Client: The target is Rpo4, a subunit of DNA-directed RNA polymerase from Candidatus Pacearchaeota, and the binder is a nanobody.

Target sequence: MIKSKEPITLAEVRDICKDKEENEKAKQILSYAKQFSKLKTEDALKLKKELQELGIAKLRALHIVKIIDVMPEDADDVRKIFVDDISLNQDEISKILETVKKYNE

Starting nanobody: EVQLQASGGGLVQAGGSLRLSCAASRSLFSFYVMGWYRQAPGKQRELVASIMVGGGTNYPDSVKGRFAISRDNAENTVYLQMNSLKPEDTAVYYCNTVDYNLIAFWGQGTQVTVSS

A model of the two together, with the target as the first chain:
């Protein structure tokens, strides 16, 4: 019986799949995750929780994962993530950027 | 939609063994990784074993050498063999699978209780 269904971040992919992989498609996913994940998995999961807690109704689970994987630096970055998808107002964008900046080095 | 059914939990004495099973509603080749996680009261869910579609496995240090993940592709079932169980292994155990769209599917948990 299914308990839940959710997208996962590239950081989580990197940590789940630390061993060698022979399957070509799975190797490509793992290589991509290693190259492009930006946070330690612990921090990615903390950021996920904080983004959920903003209470932005338009943000669905996949949107939150995209924010974590991209780590947007400005409003244009945020808008690019959501082009052809949802439209966020300036207050929502500012809250997202403020939250993400806590995890920048 | 993916359904996962986890079973095999129970009460066991410290030093004992249990084998957990997770039956999937479709071919395991639909997933690039399958795993077992556990959650004790008041703690975050943590990975205890994963197996890639190509057979590679991963374990955290806390269970390495004691737990073994395996699969039966013909039966669409993933297993967790847990040996040398300790009271600190007491938790609800969950299986999951992750498809090639990076969507994780979770089964219901099965309780494992290890008495001293």

Where does it sit?

Consultant: On the target's N-terminal region: a strand from K3 to P7, helical residues including V13, A26 and I29, and a loop from I16 to N23. All structures and binding effects here are computed, not measured. Nanobody numbering is sequential, and each design is compared with the best so far, the template.

Client: Binder F29, in CDR1, has no steady target contact. How would you categorise F29→Y?

Consultant: As strongly affinity-reducing in the prediction. No reliable pose emerges, and the contacts don't explain why an added hydroxyl costs so much.

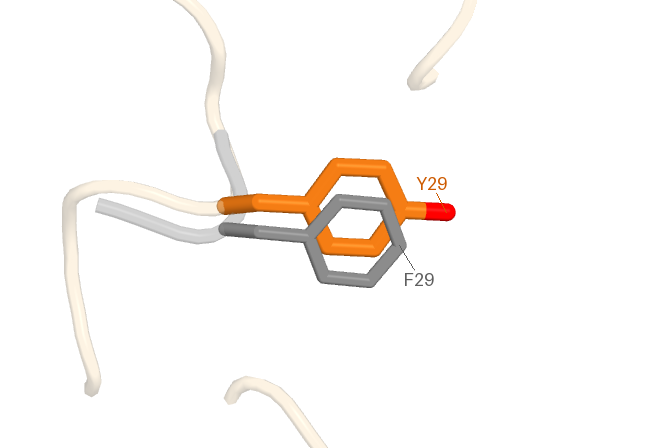
F29→Y, with no target residue near enough to draw; close-ups show old side chains gray, new ones orange and target residues blue. Each close-up shows one of several predicted models, with close polar atoms joined by dashes; the description keeps to bonds found in a majority of the models.

Client: Does G56→S + Y100→F + L102→G improve affinity? In CDR2, G56 grazes target D19 and K20. In CDR3, Y100 lies against K25 and I29, while L102 touches V13 and pairs backbones with I8.

Consultant: No, predicted affinity is far poorer, and the pose is uncertain. Glycine removes a hydrophobic side chain and may loosen the backbone pairing, but any of the three could be responsible.

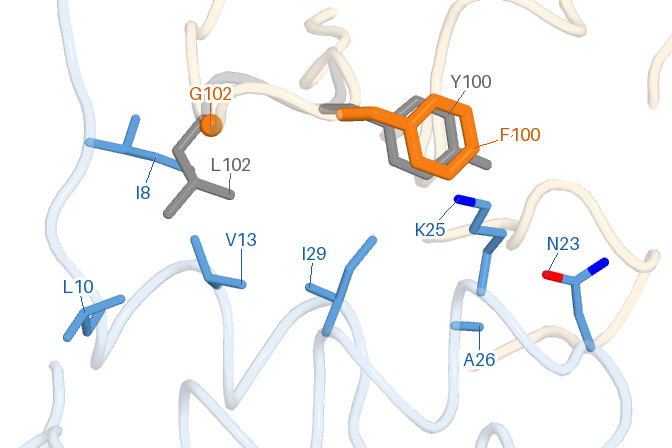
Y100→F and L102→G near target I8, V13, K25 and I29.

Client: Does F29→S + V33→A + A104→L reduce affinity? V33, in CDR1, contacts target I16 and C17; A104, in CDR3, pairs backbones with E6.

Consultant: Yes, predicted affinity drops sharply, with no dependable pose. Leucine may crowd the strand pairing, or serine may leave CDR1 poorly supported.

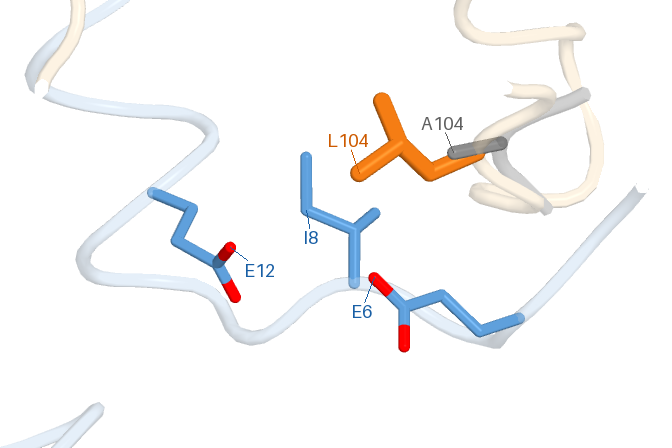
A104→L near target E6, I8 and E12.

Client: N58, in CDR2, hydrogen-bonds to the backbone of target I16 and rests against K18. Any benefit from N58→W?

Consultant: None; it's a major predicted liability, leaving the pose unresolved. A bulky indole probably cannot reproduce the small amide's bond.

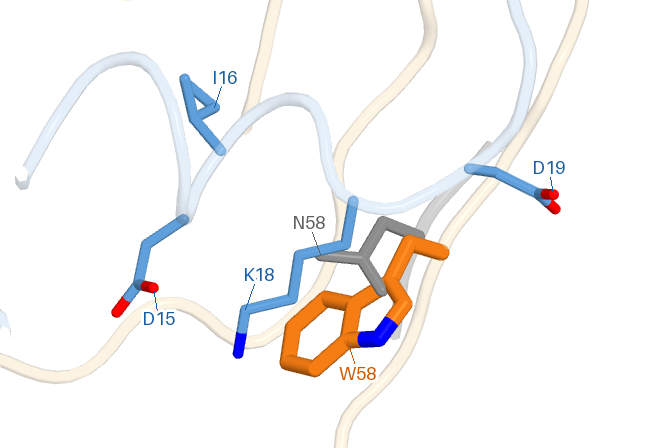
N58→W near target D15, I16, K18 and D19.

Client: Would Y100→L, replacing the ring against target K25 and I29, bind less well than the template?

Consultant: Yes, it is expected to bind far less well, without a settled pose. Leucine stays hydrophobic, so tyrosine's flat ring, reach or hydroxyl may matter.

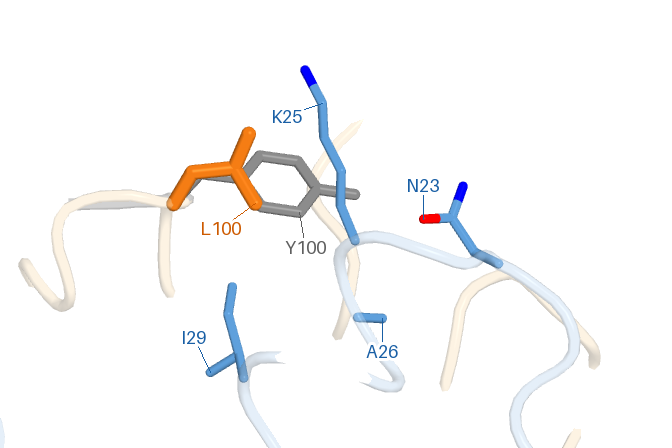
Y100→L near target K25, A26 and I29.

Client: How would binding shift with N58→L, again at the residue bonded to target I16?

Consultant: It would likely weaken greatly, with no trustworthy pose. Leucine is about asparagine's size, which points to the lost hydrogen bond more than to bulk.

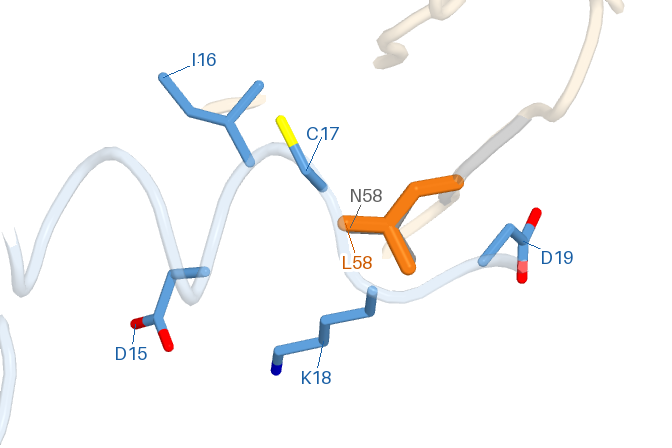
N58→L laid onto the earlier pose, near target D15, I16 and K18.

Client: G55, in CDR2, only brushes target E21. Which category fits G55→P?

Consultant: Strongly affinity-reducing, as modelled, with no clear pose. Proline restricts the backbone and lacks an amide hydrogen, so it may distort this glycine-rich turn.

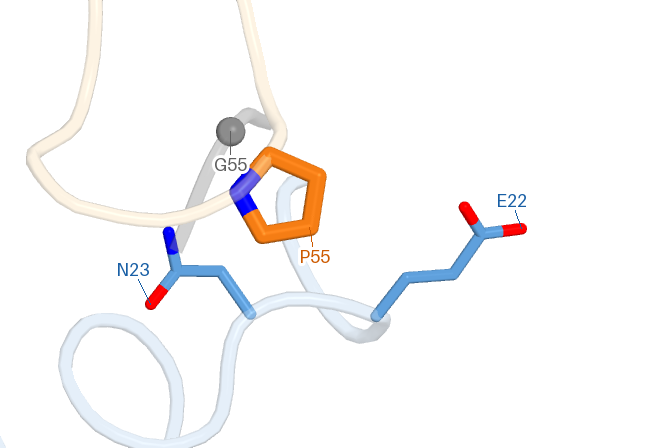
G55→P near target E22 and N23.

Client: Does Y32→R + F105→L give better affinity? Y32, in CDR1, nestles against target V13, C17, A26 and I29; F105, in CDR3, lies on K5.

Consultant: No, computed affinity is far poorer, and no convincing pose appears. A charge in that hydrophobic patch is the likelier cause, though it isn't isolated.

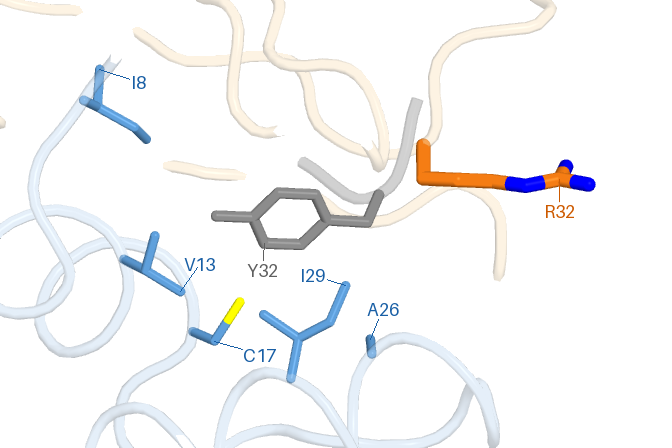
Y32→R near target V13, C17, A26 and I29.

Client: Does V33→A + S50→M + V98→I reduce affinity? V33 touches target I16 and C17, S50 in CDR2 hydrogen-bonds to I16's backbone, and V98 in CDR3 contacts I8.

Consultant: No, predicted affinity increases, and this becomes the template. M50 now lies against I16, A33 only skims it, and I98 keeps the I8 contact. Binder V2 and L4 gain target I2, and Y32 gains L30, while hydrogen bonds from binder T57 to D19 and W106 to E6 disappear. Alanine may make room for methionine to cover I16, but the credit belongs to the set.

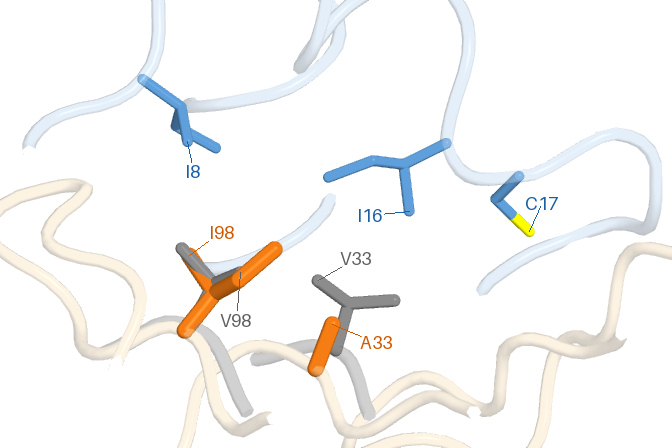
V98→I and V33→A near target I8, I16 and C17.

Client: Any benefit from Y32→L + G54→P + I103→P? Y32 now contacts target V13, A26, I29 and L30. G54, in CDR2, bonds through its backbone to E21, and I103, in CDR3, touches P7.

Consultant: None; the predicted penalty is large. The binder adopts another pose, with L32 against target K66 and D69, P54 grazing V70, D77 and K80, and P103 making no steady contact. Losing the ring or constraining either loop could undermine the original fit.

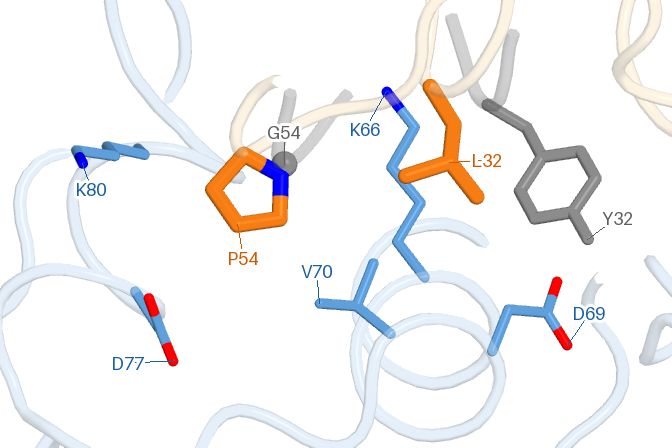
Y32→L and G54→P, with the old binder laid onto the new pose, near target K66, D69, V70, D77 and K80.

Client: Would G54→K alone, at that backbone bond to target E21, bind less well?

Consultant: Yes, much less well in the model. The pose changes, and K54 forms salt bridges with target D74 and D77. The original turn probably needs glycine's flexibility or small size, and charge pairing elsewhere doesn't compensate.

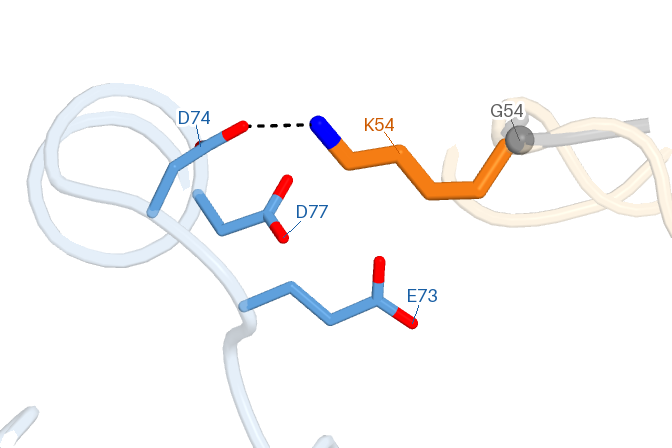
G54→K, with the old binder laid onto the new pose, near target E73, D74 and D77.

Client: N58 now hydrogen-bonds to the backbones of target D15 and I16 and nestles against I16, C17 and K18. How would binding shift with N58→F?

Consultant: It would likely weaken severely, with no reliable pose. Like tryptophan and leucine, phenylalanine presumably cannot replace the amide's bonds to the target backbone.

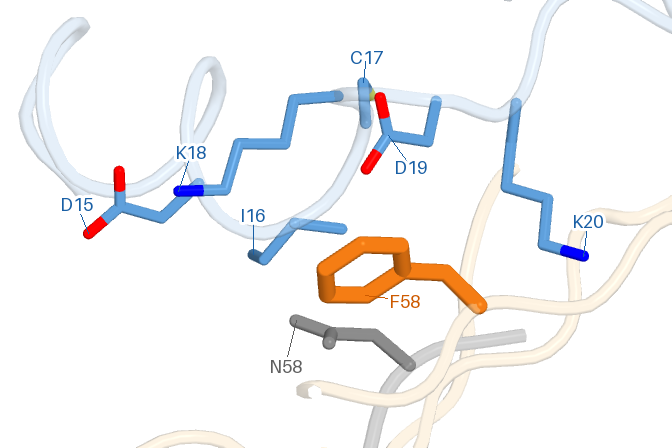
N58→F near target D15, I16, C17 and K18.

Client: How would you categorise Y32→F + F105→L? Y32 sits against target V13, A26, I29 and L30, and F105 against I2 and K5.

Consultant: As affinity-enhancing in the prediction, so it becomes the template. F32 keeps those contacts and adds C17; L105 retains I2 and K5. A ring without a hydroxyl may suit the hydrophobic patch better, though neither mutation is isolated. F105→L being tolerated here also casts more suspicion on the earlier arginine.

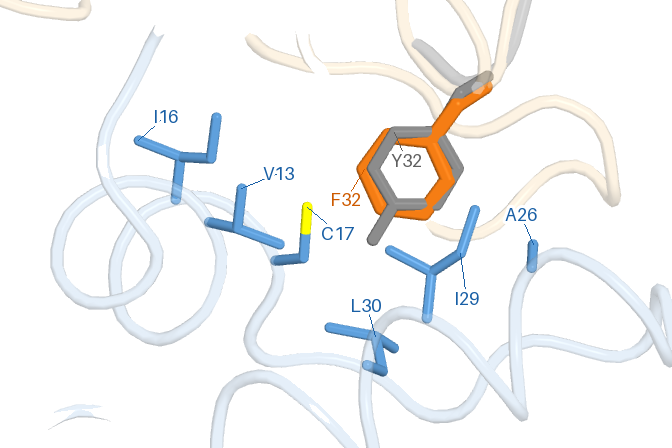
Y32→F near target V13, C17, A26, I29 and L30.

Client: Does V53→N + G56→I + I103→Q beat the template's affinity? V53, in CDR2, contacts target N23, G56 skims D19, K20 and E21, and I103 lies along K5 and P7.

Consultant: No, expected affinity is far poorer, and the pose is uncertain. Two nonpolar side chains turn polar while a branched one enters the turn; any of these could hurt.

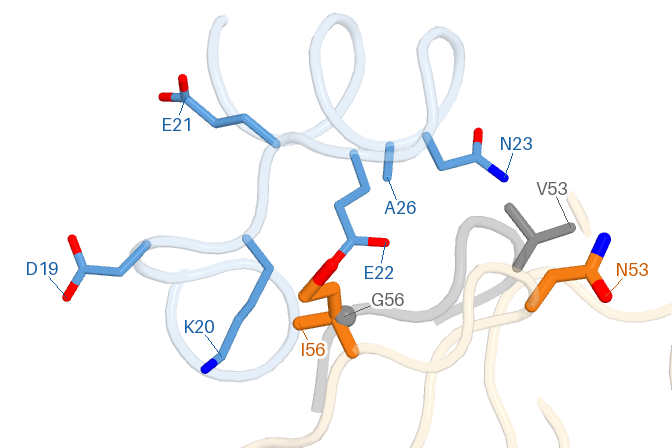
V53→N and G56→I near target D19, K20, E21 and N23.

Client: Does F32→Y + V53→S + G56→S reduce affinity? F32 covers the patch around target V13 and I29, V53 touches N23, and G56 skims D19 to E21.

Consultant: Yes, modelled affinity falls steeply, with no dependable pose. Tyrosine worked in earlier templates, so I suspect the CDR2 mutations. Every design replacing G56 fares badly, though always alongside other mutations.

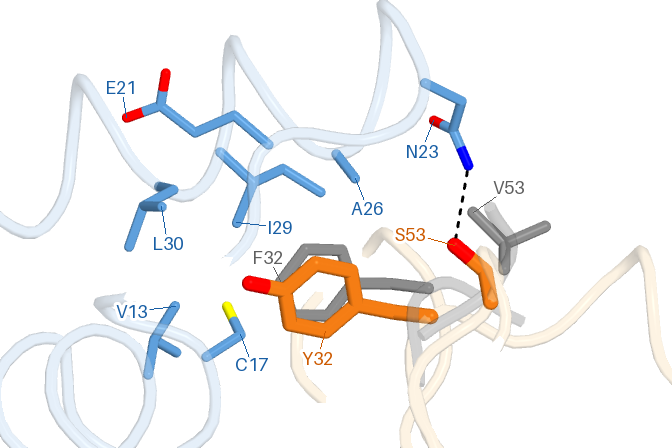
F32→Y and V53→S near target V13, C17, E21, N23 and I29.

Client: F29 still has no steady target contact. Any benefit from F29→Y on this template?

Consultant: Yes, a predicted benefit, and it is carried forward. Y29 makes no steady contact either, but binder F32 gains target I16, G55 gains a backbone bond to E21, and W106 regains its bond to E6. The effect may be indirect; the contacts don't explain why the same mutation was so damaging on the starting design.

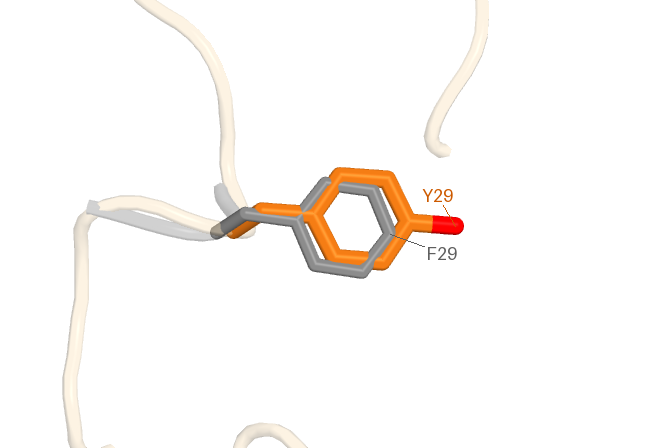
F29→Y, with no target residue near enough to draw.

Client: Which design is best overall?

Consultant: That one, carrying F29→Y + Y32→F + V33→A + S50→M + V98→I + F105→L. It is predicted to bind far better than the start, with a confidently modelled interface.

Final sequence: EVQLQASGGGLVQAGGSLRLSCAASRSLYSFFAMGWYRQAPGKQRELVAMIMVGGGTNYPDSVKGRFAISRDNAENTVYLQMNSLKPEDTAVYYCNTIDYNLIALWGQGTQVTVSS

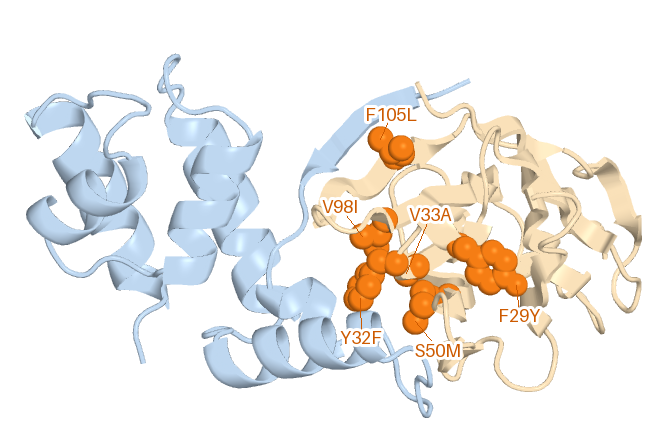
The final complex, target pale blue and binder pale orange, with side chains that differ from the start as orange spheres.

Client: What does this target want from a binder?

Consultant: The predictions favor backbone pairing of binder L102, A104 and W106 along the target's stretch from K3 to I8. They favor hydrophobic cover: an aromatic ring at binder 32 against target V13, A26, I29 and L30, methionine at 50 on I16 alongside a small residue at 33, and isoleucine at 98 on I8. Keep binder Y100 against K25 and I29, N58's amide for the backbone of D15 and I16, and glycines at 54 to 56 beside E21.

They argue against hydrophobic replacements at binder 58, leucine at 100, lysine at 54 and proline in the CDR2 turn. Less certainly, avoid a charge at 32, polar residues at 53 and 103, glycine at 102 and bulk at 104. Tyrosine at 29 is favored only in the later template, so even a position without target contacts needs judging in context.